# Nanobody variants against a phage tail assembly chaperone

The target is a phage tail assembly chaperone, or possibly one domain of it.

Target sequence: MAAKKLNLKALASSATAGFRTKSVTVAEWEGVAVVLREPSSMAWVEWRQIIKPGEDEAAGKPPSAAQEARRNIDADVVLFIDVLLDEDGQHVFTAEDKELVAGIYGPVHARLLKQALDLSTSPEDAEKKPESQTPNS

Starting nanobody, numbered sequentially rather than by an antibody scheme: QLQLVESGGGLVQAGGSLRLSCTASGSADFMGWFRQGPGKEREFVAVIVGKGGGTYYVDSVKGRFTISRDNAKNTLYLQMNSLKSEDTAVYYCAAYNFSDPEGKFYWGKGTRVTVSS

The two are predicted to dock like this:
Amino acid sequence: MAAKKLNLKALASSATAGFRTKSVTVAEWEGVAVVLREPSSMAWVEWRQIIKPGEDEAAGKPPSAAQEARRNIDADVVLFIDVLLDEDGQHVFTAEDKELVAGIYGPVHARLLKQALDLSTSPEDAEKKPESQTPNS
Amino acid sequence: QLQLVESGGGLVQAGGSLRLSCTASGSADFMGWFRQGPGKEREFVAVIVGKGGGTYYVDSVKGRFTISRDNAKNTLYLQMNSLKSEDTAVYYCAAYNFSDPEGKFYWGKGTRVTVSS
């Protein structure tokens, strides 16, 4: 029997390729299992575009509390969308879902994002070993 | 109401080093450095997040700057090596907690770094 040909492009293009991941269950979502991933470089690029001061703030006009809170939610949402995967390693939400996610964003989402950010380790820890994430799949 | 106080800025020759510090009045999930050069908008420099201490840097400072944090002292550091004239800026410490009910980034007053040739 011929050896199964590996699809290198699919393996290398996987949302989990090159990232630390962690499986968690979400009690608030009927106990569904999700995969959390550390944020990508592109998610951080988008994040920093959102959190910089606007032109009015640079000119000395402070934002309202609501404007500031919305900006911070929008910044969290771009990271959250990037880090939340299903059990197959596919993103649950996409950039088209930003407004939807912002509208439902709450304590569960913030908890999951914090857990994903905790996967990011110092350079010293990153040198040791990747997490054990070799389930037979 | 997180308060942030930066220190360690000054005048340094190109190729030199400086270490910035930022002392926070409490803990934060997220701490980072931004800078504003002459005639420029404030730009991101580096961030350290979570209890694992993961870091992210703007490309122009990778390999030259190192962000670190001492959680026991609530103090953030930026070690700046191989400084260039382009690094001249006021450097601001920033902090954020994901569960903050006000949803607010906190900013220090800044510390000035001047890199001379």

All structures and binding effects here are model predictions, and experiments might show something different.

## The CDR2 region

The first design makes the swap G54→R in the binder's second complementarity-determining region (CDR2) and is predicted to diminish binding. G54 only grazes the target loop of S120, T121 and S122. With arginine there is no reliable model of the complex, so any new contacts are unknown. The starting nanobody remains the parent sequence.

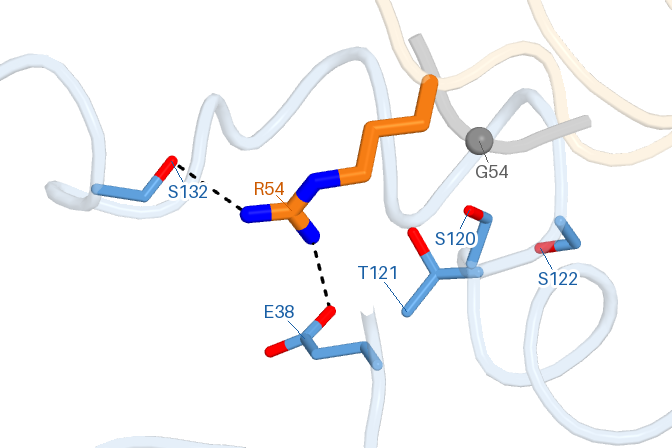
G54→R near target S120, T121 and S122, with the old side chain in gray, the new one in orange and target residues in blue. Only one of the repeated predictions is pictured each time, with dashes for its possible hydrogen bonds; the discussion ignores those that don't recur across predictions.

For Y56→R, just past CDR2, the predicted effect is negative. The binder's tyrosine rests against target W44, whereas the arginine variant cannot be placed with confidence. Trading an aromatic ring for a flexible, charged chain probably gives up useful packing against the tryptophan.

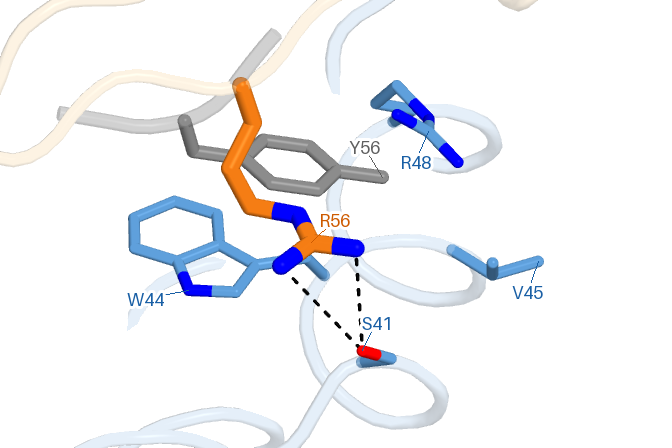
Y56→R beside target S41, W44, V45 and R48.

Y56→W keeps an aromatic ring at this position and is predicted to diminish binding. Whether the contact with target W44 survives is unclear, because the modelled complex is uncertain. Aromatic character alone seems insufficient, and tyrosine's size or hydroxyl may matter.

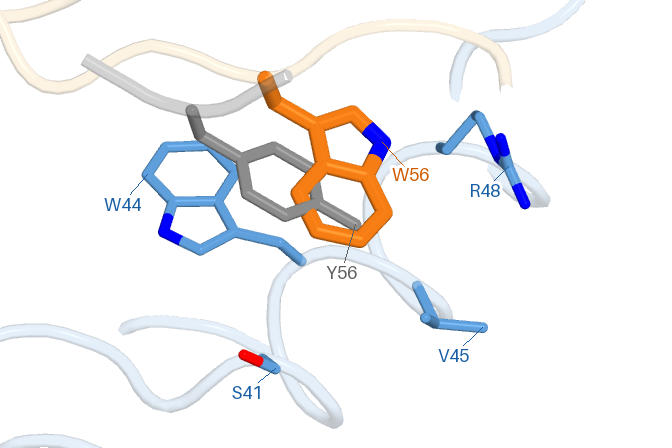
Y56→W beside target S41, W44, V45 and R48.

Within CDR2, G52→S has a negative predicted effect. In the parent sequence, the backbone of G52 forms a hydrogen bond with the backbone of target S122, while the serine design has no dependable pose. Glycine allows backbone angles that other residues disfavor, and this close approach may require them.

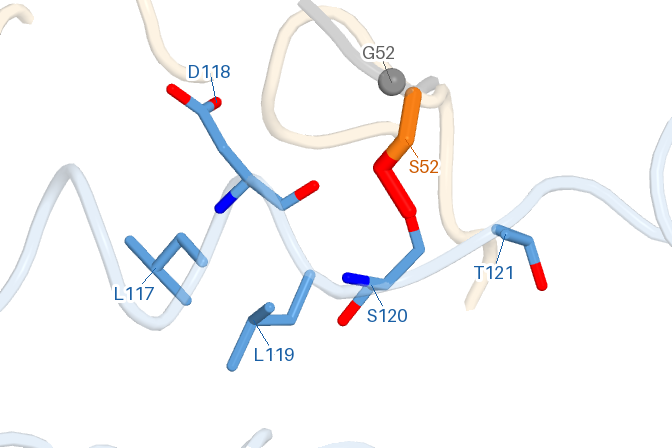
G52→S with the target stretch from L117 to T121.

Binding is predicted to diminish with G54→F. Glycine's light contact with target S120, T121 and S122 gives way to a complex too uncertain to interpret. Since arginine and phenylalanine differ so much in chemistry, added bulk or lost flexibility is the likelier shared cause.

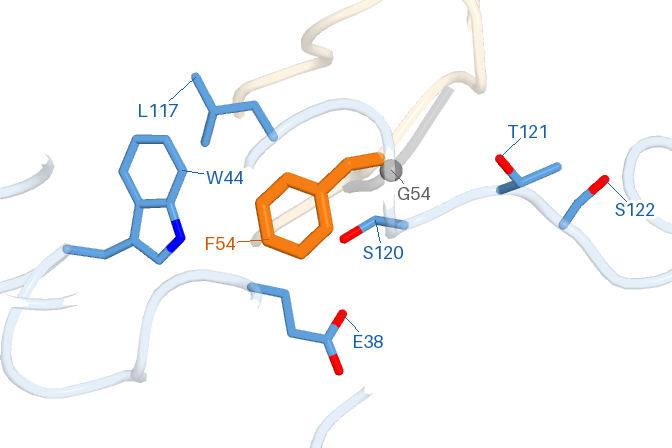
G54→F near target W44, S120, T121 and S122.

## Contacts across the CDR loops

In CDR1, F30→W is predicted to diminish binding. The binder's F30 lies against W44 and W47, an aromatic patch on a target helix. The variant yields no trustworthy placement, but the larger indole ring may not fit the space that phenylalanine occupies.

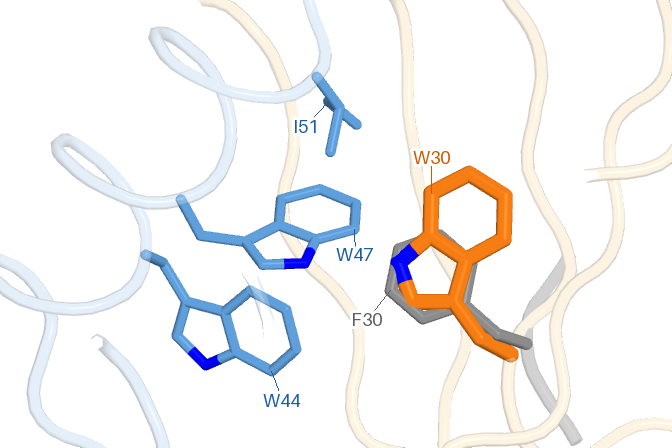
F30→W facing target W44, W47 and I51.

The predicted effect of F105→I, in CDR3, is negative. Binder F105 contacts target W47, I51 and N72, and the position of the isoleucine cannot be established. Isoleucine branches right next to the backbone, which could be awkward here, although the contacts do not settle the cause.

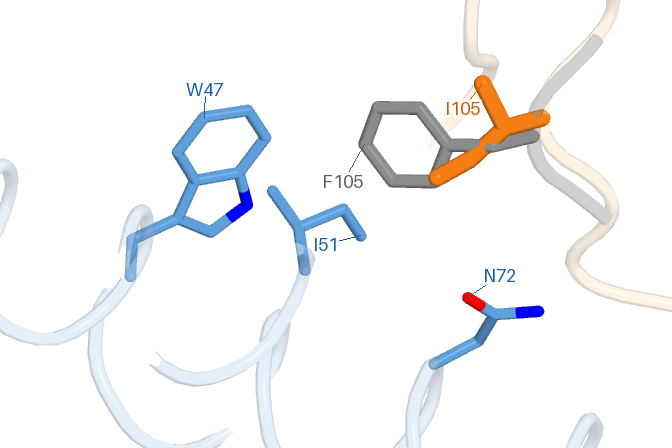
F105→I among target W47, I51 and N72.

Back in CDR2, G52→A adds only a methyl group and is predicted to diminish binding. No convincing complex emerges in which to check the backbone hydrogen bond to target S122. Together with the serine design, this suggests that even a small side chain disturbs the loop.

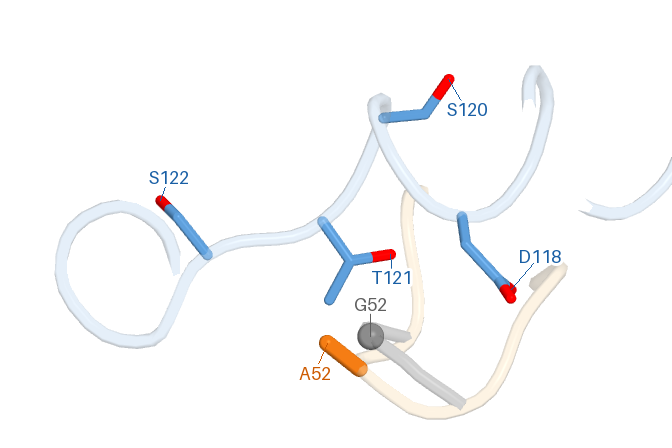
G52→A next to target D118, S120, T121 and S122.

Y96→F removes a hydroxyl from CDR3, with a negative predicted effect. Binder Y96 sits against target N72 and D76 and hydrogen-bonds to D76. The variant's placement is unresolved, but a phenylalanine side chain cannot donate that bond, and its loss is a plausible cause. The parent sequence is still the starting one.

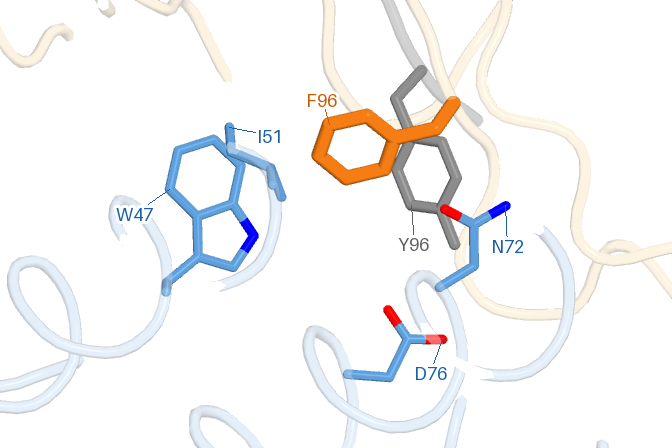
Y96→F with target W47, I51, N72 and D76.

## CDR3 against the target helices

F98→L, also in CDR3, is predicted to boost binding greatly. Phenylalanine contacts target D76, L113 and L117, whereas leucine keeps L113, leaves the other two and reaches K114. The smaller aliphatic side chain may fit better against L113 and the hydrocarbon stem of K114, while relieving crowding near the charged D76. This design becomes the parent sequence.

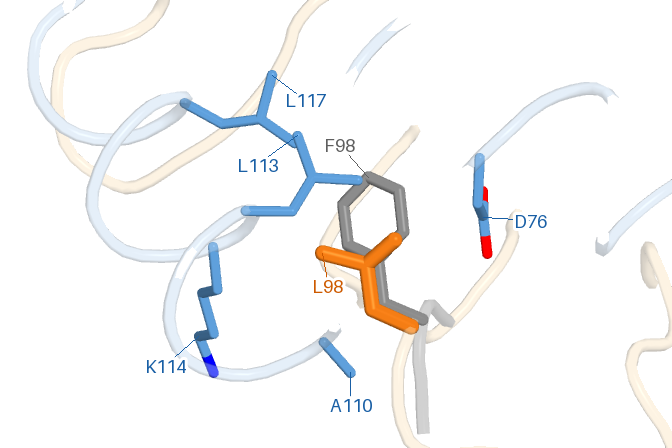
F98→L among target D76, L113, K114 and L117.

On that background, F105→S has a positive predicted effect. In the current parent sequence, binder F105 packs against target W47 alone. Serine instead hydrogen-bonds to target N72 and makes a backbone hydrogen bond with E68, while binder F44 gains contact with target I51. A small polar residue appears to suit these neighbors in a way isoleucine could not, though that swap was made on a different background. S105 joins L98 in the parent sequence.

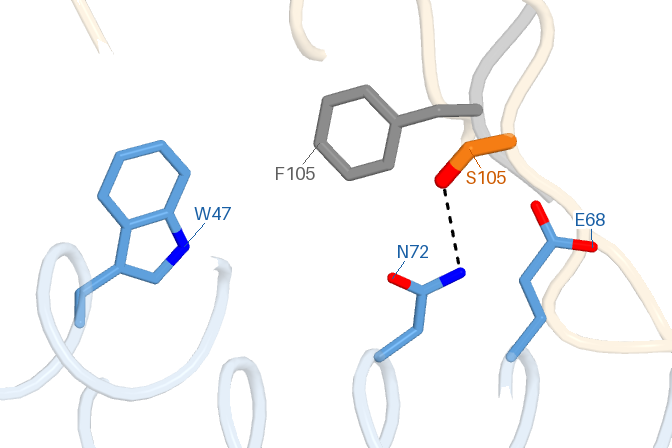
F105→S beside target W47, E68 and N72.

With L98→K, binding is predicted to diminish sharply. Leucine lies against target L113 and K114, and the lysine design has no reliable pose of its own. A positive charge would probably be unwelcome both on the hydrophobic L113 and next to the like-charged K114.

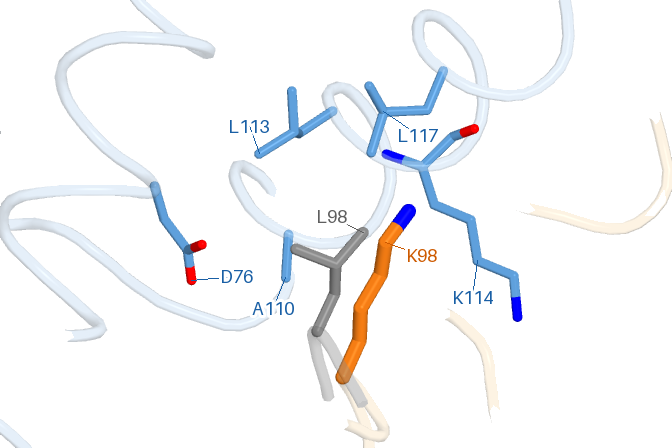
L98→K laid onto the earlier design's pose, near target D76, L113, K114 and L117.

## The CDR2 glycines and CDR3 positions 96 and 98

The predicted effect of G54→S is strongly negative. Glycine and serine both just brush target S120, and the design even adds packing elsewhere, between binder E41 and target A58 and between binder S105 and target E68. These contacts do not explain the result. A need for glycine's backbone freedom would fit all three swaps at this position.

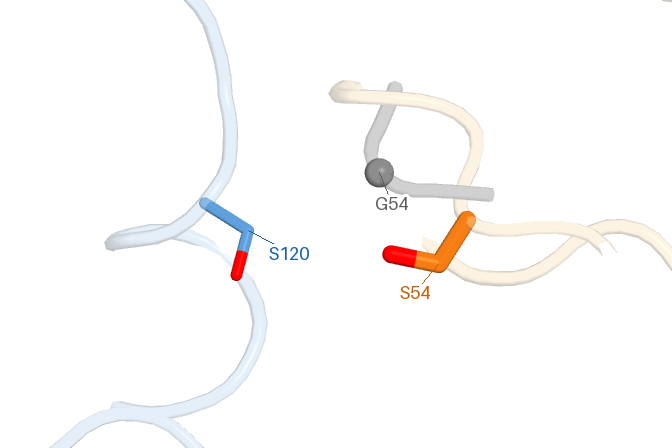
G54→S next to target S120.

In CDR3, Y96→L is predicted to diminish binding substantially. Leucine lacks both the ring that meets target N72 and D76 and the hydroxyl that can bond to D76, and the resulting complex is poorly defined. Taken with the phenylalanine design, this points to a need for the whole tyrosine side chain.

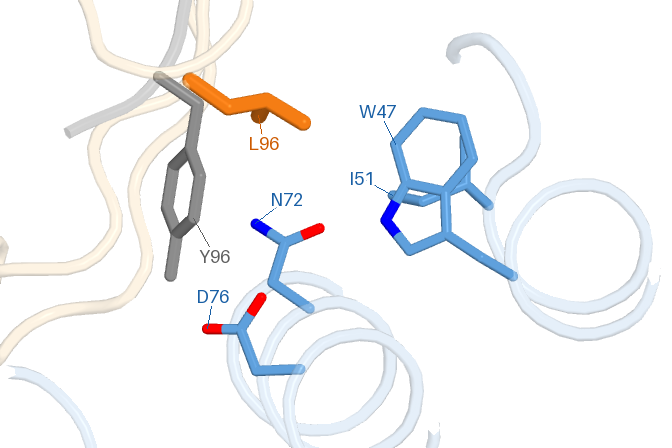
Y96→L with target W47, I51, N72 and D76.

L98→Y has a large negative predicted effect. Leucine's packing against target L113 and K114 has no clear counterpart, as the variant's binding mode is uncertain. Both aromatic residues fare worse than leucine here, suggesting that this helical surface prefers a compact aliphatic group.

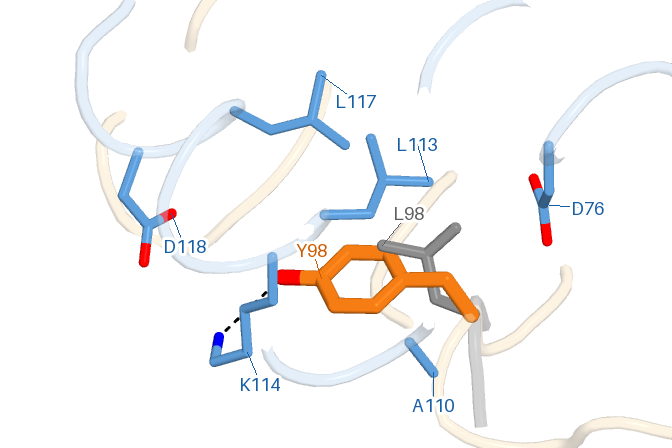
L98→Y among target D76, L113, K114 and L117.

The CDR2 swap G52→I is predicted to diminish binding markedly. Isoleucine makes contact with target T121, but the backbone hydrogen bond to S122 disappears. The new packing apparently cannot replace the close backbone approach that glycine allows, in keeping with the serine and alanine designs.

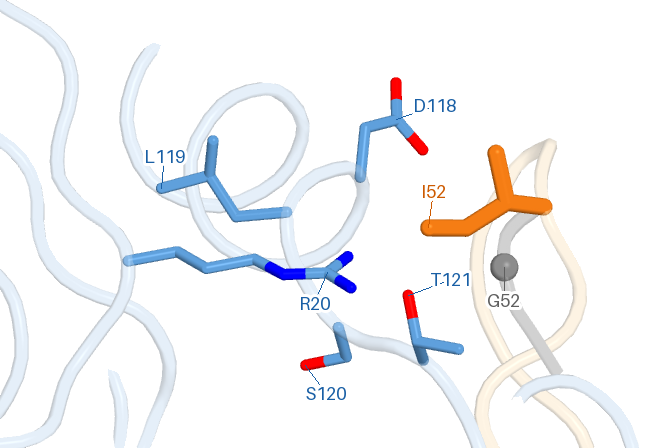
G52→I near target D118, L119, S120 and T121.

At the neighboring position, the predicted effect of G53→K is strongly negative. Glycine skims target S120 and S122, and lysine makes similarly faint contact with S120, T121 and D125, with no salt bridge to the aspartate. So small a change in contacts leaves the outcome unexplained, though the loop may need flexibility here too.

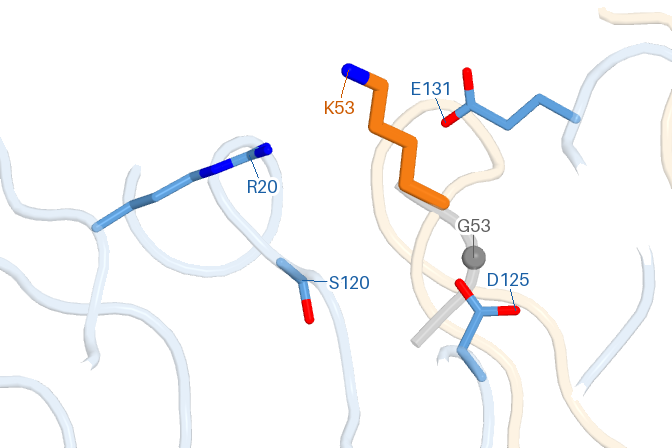
G53→K with target R20, S120, D125 and E131.

## CDR3 around target N72

G103→Y, made on the parent sequence carrying L98 and S105, is predicted to boost binding. Glycine offers only a backbone hydrogen bond to target N72. Tyrosine keeps that bond and adds packing against the target's A69, I73 and Y105, so it probably helps by covering a largely hydrophobic patch. Elsewhere, binder E41 gains contact with target A58 and binder Y56 gains a hydrogen bond to target W44, while binder D29 loses its packing against target K114. The swap is kept.

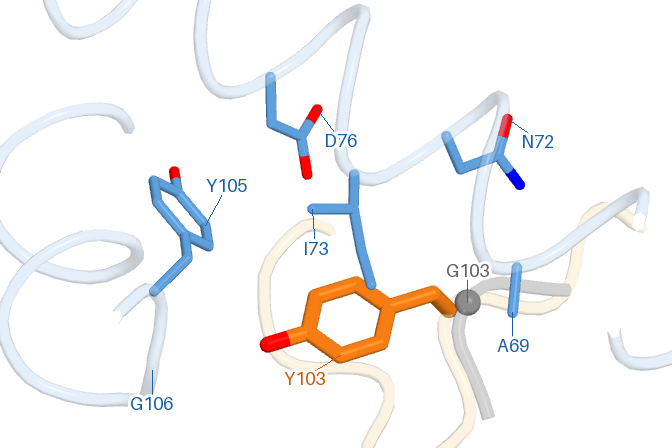
G103→Y among target A69, N72, I73 and Y105.

## The interface as a whole

The best design overall is F98→L + F105→S + G103→Y. It is predicted to bind far better than the starting nanobody, and its interface is modelled with confidence.

Final sequence: QLQLVESGGGLVQAGGSLRLSCTASGSADFMGWFRQGPGKEREFVAVIVGKGGGTYYVDSVKGRFTISRDNAKNTLYLQMNSLKSEDTAVYYCAAYNLSDPEYKSYWGKGTRVTVSS

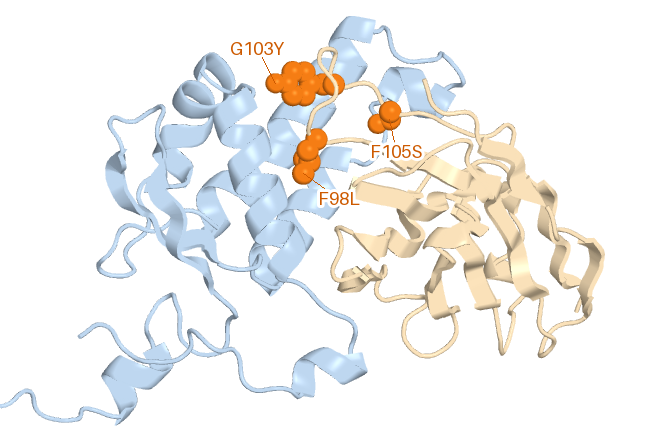
The whole final complex, with the target in pale blue, the binder in pale orange and the side chains that differ from the start as orange spheres.

The predictions favor a binder that covers the target's W44, W47 and I51 with hydrophobic side chains, here the binder's F30, F34, F44, V47, V49 and Y56. Of these, only F30 and Y56 are varied, and both outperform their replacements. In the final model, F30 also reaches target L79 and L117, and Y56 hydrogen-bonds to target W44 and S120. Binder D29 adds a salt bridge to target K114, and binder K51 a backbone hydrogen bond to target D118, though no swap tests either.

In CDR3, the largest predicted gain comes from a compact aliphatic residue, leucine, at position 98 against target L113 and K114. The models also prefer tyrosine at 96 to bond with target D76, tyrosine at 103 to cover target A69, I73 and Y105, and a small polar serine at binder position 105 to bond with target N72.

The predictions disfavor an aromatic ring or lysine at binder position 98, loss of the hydroxyl at 96, isoleucine at 105, tryptophan at 30, and arginine or tryptophan at 56. Beside the target loop from S120 to S122, they favor keeping glycine at binder positions 52, 53 and 54, where every side chain tried is predicted to diminish binding.